Researcher: The target is a transcriptional regulator of the BadM/Rrf2 family, and the binder is a 65-residue minibinder.

Target sequence: MDISARTDYAVRAMLALAESQGSGDDLVSVETLAHRQDLPRKFLEAIVSDLRRAGLVSSVRGTRGGYRLAHEASGITLGDIFRAVDGPLAEVRGLRPHETSYEGVAEHLPTVWVAVRASLRTVLDETSLADVLSGHLPAHVERMAAAPDAWESR

Starting design: SREADLREVNSSLRWYERNFTPEQLADLEFGENDPDDISVAASDRAFFRHHYKEFLQRQRELLAQ

Modelled complex:
């Protein structure tokens, strides 16, 4: 399972919004988000549309319109953002892990797939935008990143 | 304006030129290369292809005005 370009771009856009709200500015235009990330504006238009549909950002109409977080940065997790742009974590052939079913020697695979999703949620659903922006990540996330070989490719 | 719109679409196409090899761009536009040969994940490939084709189409439309 990959972290998609869309998810990476969405998290970076959400961090930019969180930073702006911390500076007293409430609204950020799609043009400003695209400029800050050095991305085509159309990418951010599509991404912000998904984020708004998921209830993670709010829009304001008008000549000076823009976007803001719909919730406190401490209440928005990386898992929320992932689901908004890429759908459920750890899908297996288009099924959710708990919806898989097998006969014979494969009968225990659903338990493994559910455990994979649980492991991803332990990181993604427990790390907030506020955690990332401040650099104060959850202790268990830091321990996992400090594990032997964590930074080595396989 | 047409000029401003053309500057924006060209900036987006320059982003593609900076971020993909010529072989990858050919795959995004014309599209049947083996994904393993171009090192673009399948889910990302669909996203980048959709927008690349839209930018190319928009550029053609603006140049024809």

How does the design sit on the target?

Modeller: Every structure here is predicted, and each outcome reflects a model's assessment of the interface, not a measurement. From binder helix 1, S12, W15, Y16 and R18 meet a patch formed by target D38, L39, P40 and F43. From helix 3, D44, F47 and F48 lie against the target's N-terminal region. The latter two also reach target F43, as do binder H51 and F55.

Researcher: The first step is F48P, in helix 3, where the phenylalanine contacts target A5, Y9 and F43. What happens?

Modeller: It underperforms badly in silico, with no reliable placement on the target. Proline removes the aromatic ring and cannot donate a backbone hydrogen bond, so both packing and helix probably suffer.

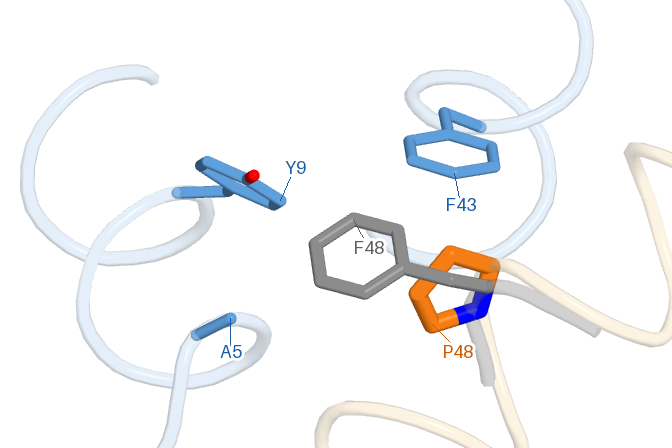
F48P beside target A5, Y9 and F43, with the old side chain gray, the new one orange and target residues blue. In every panel, a dashed line is a polar contact in that particular model; some don't hold up in repeat predictions, and the text doesn't count them.

Researcher: What about E8P/A41L? E8 in helix 1 grazes target R41, and A41 in helix 3 grazes target D2.

Modeller: By the model, this variant is far less likely to bind. Its position is uncertain. Proline may disrupt helix 1, or leucine may crowd its surroundings, but the swaps cannot be judged separately.

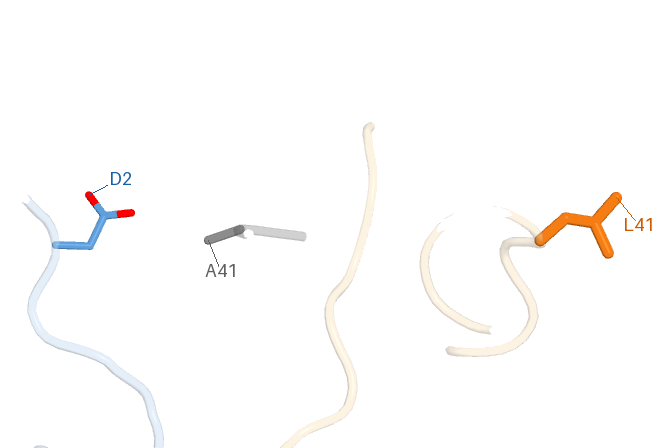
A41L near target D2, with the variant overlaid on the parent's pose.

Researcher: D44 in helix 3 rests against target S4 and A5 and hydrogen-bonds to the A5 backbone. How does D44P fare?

Modeller: It underperforms the parent sequence by a wide margin in silico. No dependable complex emerges, plausibly because proline gives up that hydrogen bond and strains the helix.

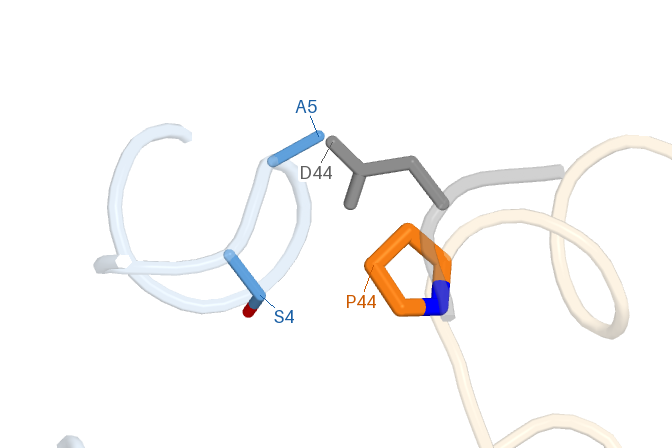
D44P beside target S4 and A5.

Researcher: Next is E8D/F47L. E8 only brushes target R41, while F47 in helix 3 contacts target R6, Y9 and F43.

Modeller: Binding is much less likely, by the model. D8 has no lasting contact, L47 just skims target R6, and binder S12 loses target P40. Leucine may be too small to span the ring's site, though E8D could contribute.

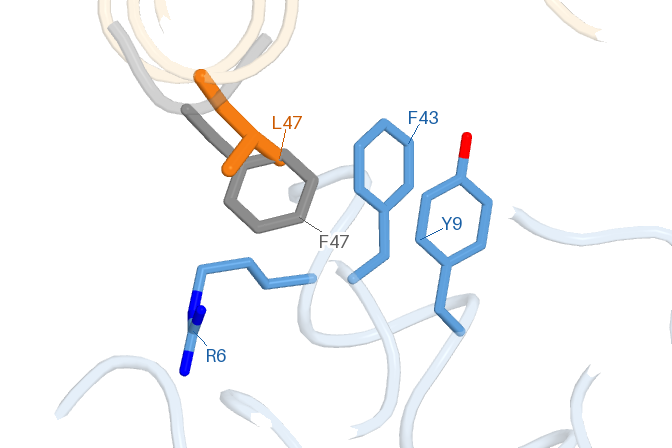
F47L with target R6, Y9 and F43.

Researcher: And A41L/F47I, changing the light contact with target D2 and that same ring against target R6, Y9 and F43?

Modeller: The pair underperforms severely in silico and cannot be placed with confidence. Isoleucine's branched side chain may be a poor substitute for a flat ring, but A41L is an equally open suspect.

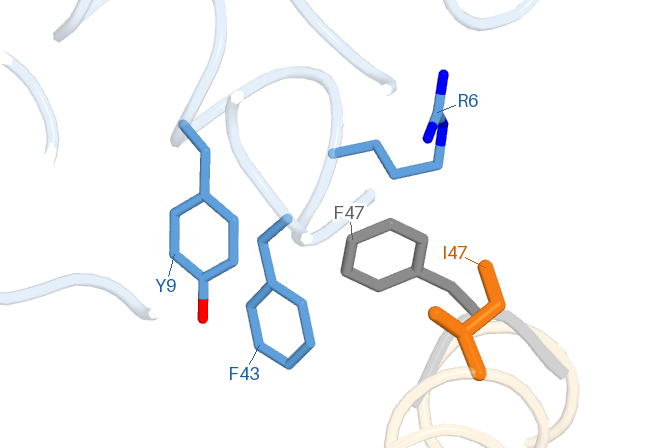
F47I with target R6, Y9 and F43.

Researcher: What does F48E do, at the position facing target A5, Y9 and F43?

Modeller: It makes the design less likely to bind, by the model. E48 holds no stable contact, probably because a carboxylate suits this largely nonpolar patch poorly. Elsewhere, binder I38 meets target R93, V40 meets target S4, and S43 hydrogen-bonds to target R6, without making up the loss.

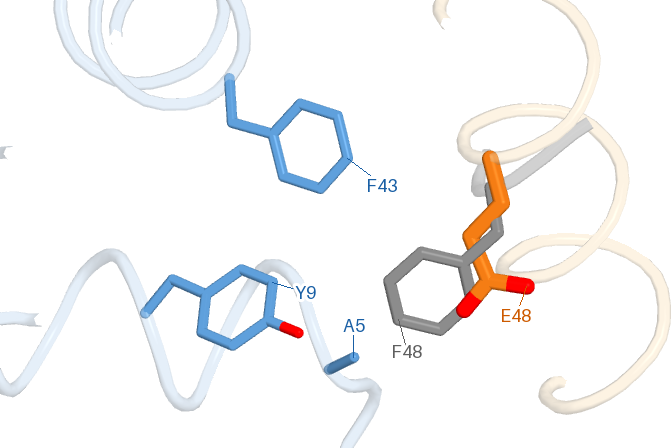
F48E with target A5, Y9 and F43.

Researcher: Now W15F/F55L. W15 in helix 1 hydrogen-bonds to the backbone of target D38 and lies against D38, L39, P40 and F43. F55 in helix 3 touches target P40, K42 and F43.

Modeller: In silico this underperforms heavily, leaving no trustworthy binding arrangement. Phenylalanine lacks tryptophan's hydrogen-bonding NH, and both swaps shrink side chains around target P40 and F43. Either might be responsible.

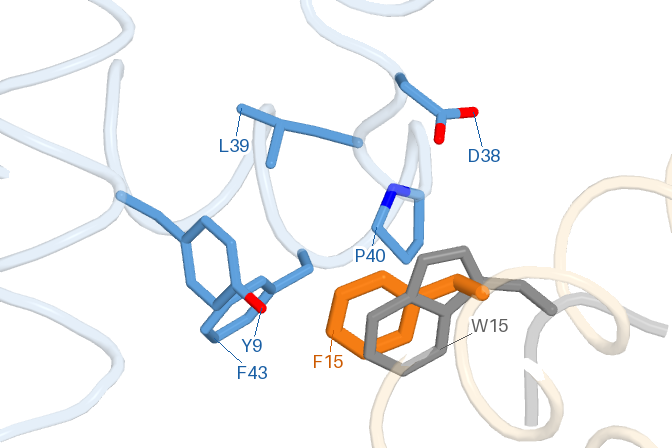
W15F with target Y9, D38, L39, P40 and F43.

Researcher: What about F55L alone, replacing only the ring against target P40, K42 and F43?

Modeller: That design is also far less likely to bind, by the model. L55 loses consistent contact, although binder V40 picks up target D2 and S4, and S43 hydrogen-bonds to target R6. The ring's reach seems important. This swap could account for the previous result, so the effect of W15F remains unknown.

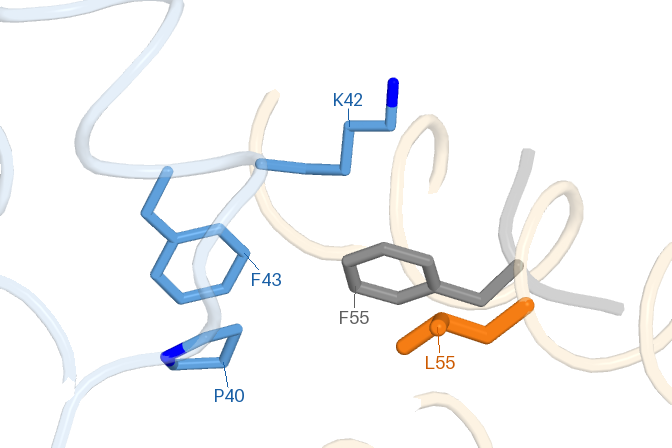
F55L with target P40, K42 and F43.

Researcher: F47L/F48I replaces neighbouring rings that together cover target A5, R6, Y9 and F43. How does it compare?

Modeller: It greatly underperforms in silico, so the starting design is still the parent sequence. No convincing pose appears, which suggests that hydrophobicity alone is insufficient here and that size or shape matters.

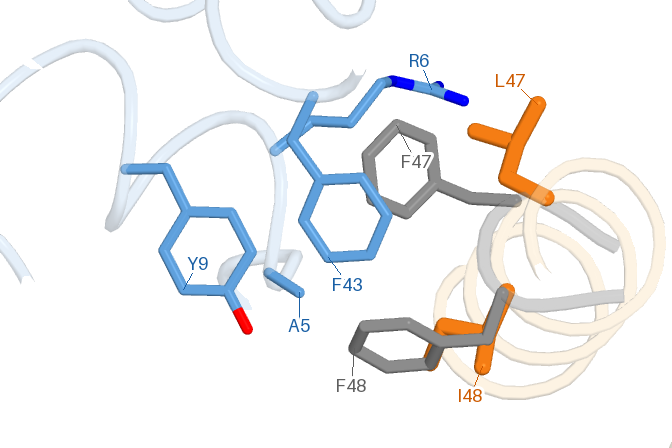
F47L/F48I overlaid on the parent's pose, with target A5, R6, Y9 and F43.

Researcher: R18 in helix 1 forms a salt bridge with target D38. What follows from R18N?

Modeller: The variant is about as likely to bind, by the model, and is not kept. N18 makes no regular contact, and binder W15 stops packing against target D38. The salt bridge may add little because water competes for charged groups at an interface's edge.

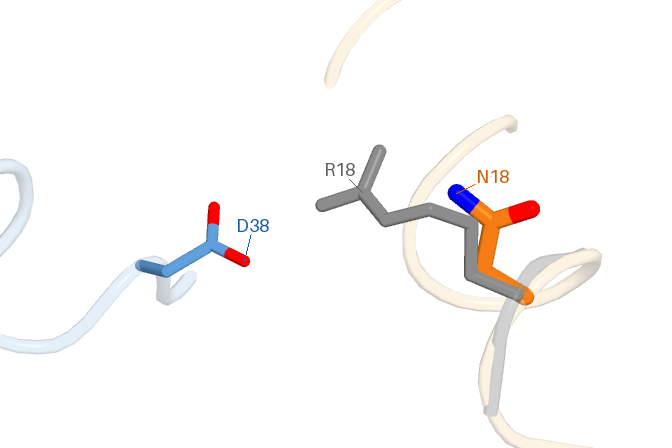
R18N beside target D38.

Researcher: Then comes N33D/F48Y. N33 is in a loop with no stable target contact, and F48 faces target A5, Y9 and F43.

Modeller: This outperforms in silico, and both swaps enter the parent sequence. Y48 stays against target A5 and F43 and hydrogen-bonds to target Y9, while binder V40 gains target D2 and S4. D33 remains out of contact. Keeping the ring while adding a hydroxyl is the likelier explanation, but this step does not isolate it.

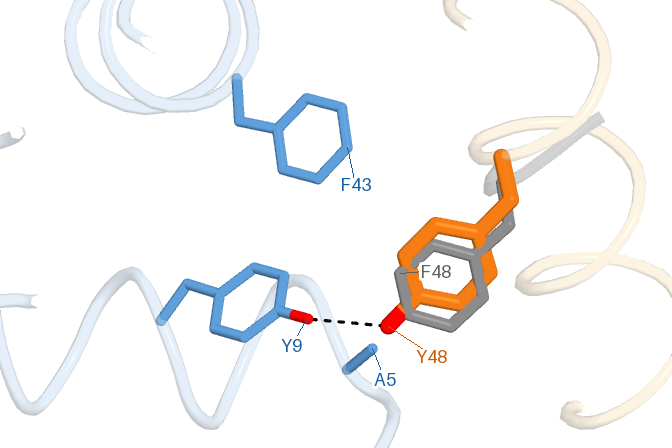
F48Y with target A5, Y9 and F43.

Researcher: On that parent, what about W15K/V40E? W15 covers target D38 to P40 and F43, and V40 in helix 3 touches target D2 and S4.

Modeller: By the model, binding becomes far less likely, and the binder has no well-defined position. Lysine cannot reproduce tryptophan's broad face, and glutamate may be repelled by target D2. Either or both could matter.

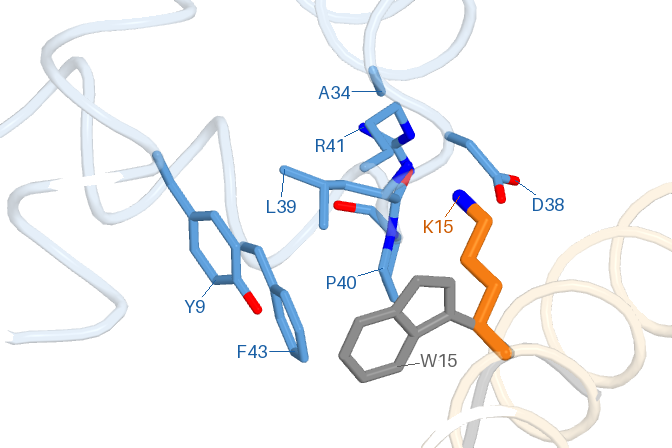
W15K overlaid on the parent's pose, with target residues including D38, L39, P40 and F43.

Researcher: And V40I/F47M? V40 sits against target D2 and S4, and F47 now contacts target R6 and F43.

Modeller: The combination underperforms sharply in silico. I40 has no persistent contact, and M47 keeps target R6 but loses F43. A flexible chain may replace the ring poorly, although the extra bulk at position 40 could also interfere.

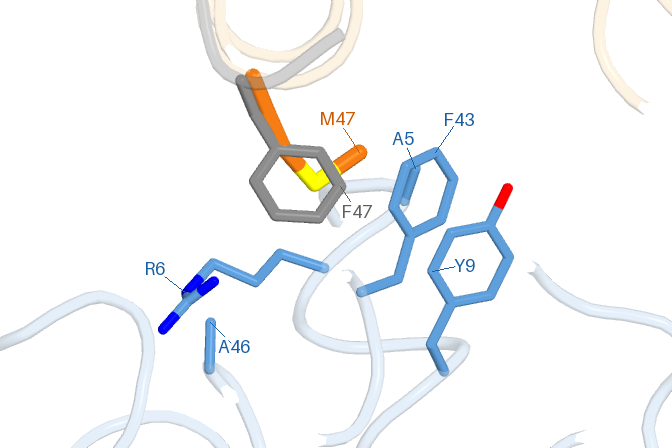
F47M with target A5, R6, Y9, F43 and A46.

Researcher: F47Y/Y48L changes the ring against target R6 and F43, plus the tyrosine that touches target A5 and F43 and bonds to Y9. What is the result?

Modeller: It is much less likely to bind than the parent sequence, by the model. Y47 retains its position's contacts, whereas L48 keeps only target F43. That points toward the loss of the ring and hydroxyl at 48, without clearing F47Y.

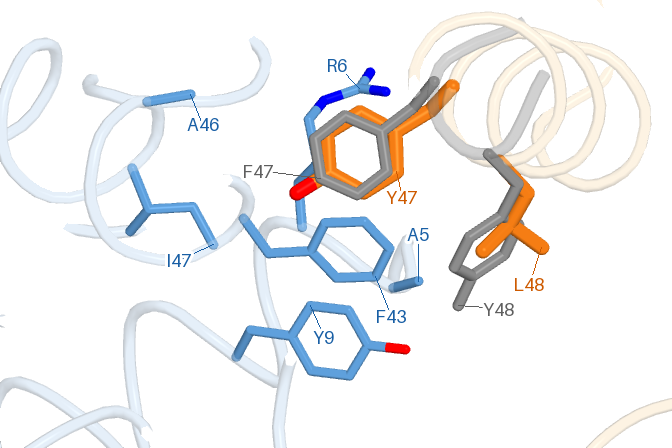
F47Y/Y48L with target A5, R6, Y9, F43, A46 and I47.

Researcher: How does R18M do, replacing the arginine paired with target D38?

Modeller: It performs about level with the parent sequence in silico, and R18 stays. M18 forms no lasting contact, so, as with asparagine, the salt bridge appears dispensable.

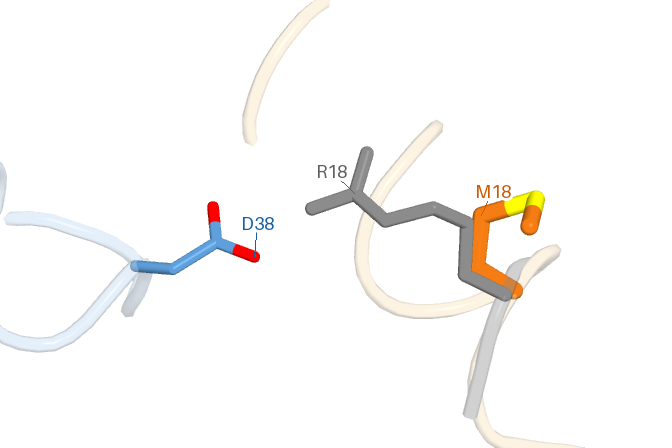
R18M beside target D38.

Researcher: H51 in helix 3 lies against target K42 and F43. What does H51F do?

Modeller: It outperforms the parent sequence in silico and is carried forward. F51 keeps those contacts and also reaches target A46. A slightly larger, less polar ring probably better suits the surface formed by target F43, A46 and the hydrocarbon part of K42.

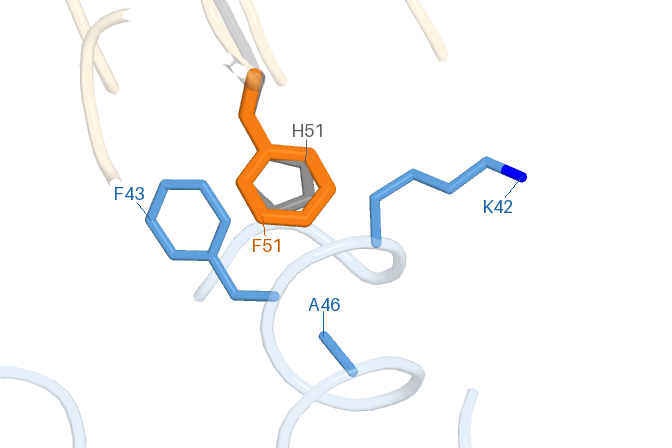
H51F with target K42, F43 and A46.

Researcher: Which design is best overall?

Modeller: The one carrying N33D/F48Y/H51F. By the model, it is far more likely to bind than the starting design, and its interface is predicted with confidence.

Final sequence: SREADLREVNSSLRWYERNFTPEQLADLEFGEDDPDDISVAASDRAFYRHFYKEFLQRQRELLAQ

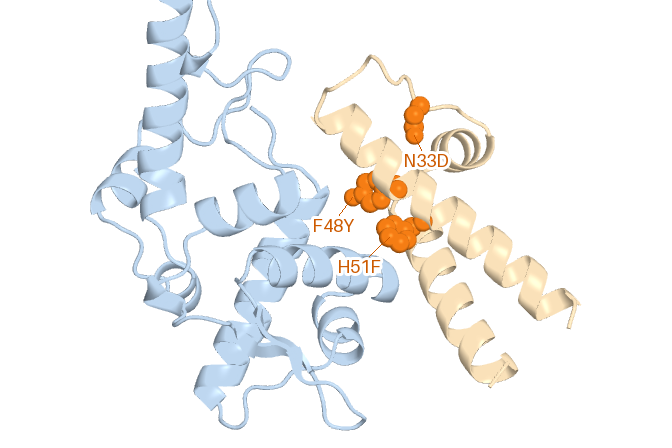
The whole final complex, with the target pale blue, the binder pale orange and the side chains changed by N33D/F48Y/H51F as orange spheres.

Researcher: So what does this target want from a binder?

Modeller: The predictions favor aromatic side chains gathered around target F43, supplied here by binder W15, Y16, F47, Y48, F51 and F55. Single swaps support phenylalanine over histidine at 51, phenylalanine over leucine at 55, and an aromatic ring at 48, where tyrosine can also hydrogen-bond to target Y9. The case for W15, F47 and that tyrosine rests on paired swaps, and Y16 is untested.

Around this core, the favored design keeps D44 bonded to the backbone of target A5 and a small nonpolar V40 against target D2 and S4. Position 18 is more forgiving, accepting asparagine or methionine with little change. The predictions argue against proline in the contacting helices, charged residues in place of the core rings, and trading those rings for aliphatic side chains.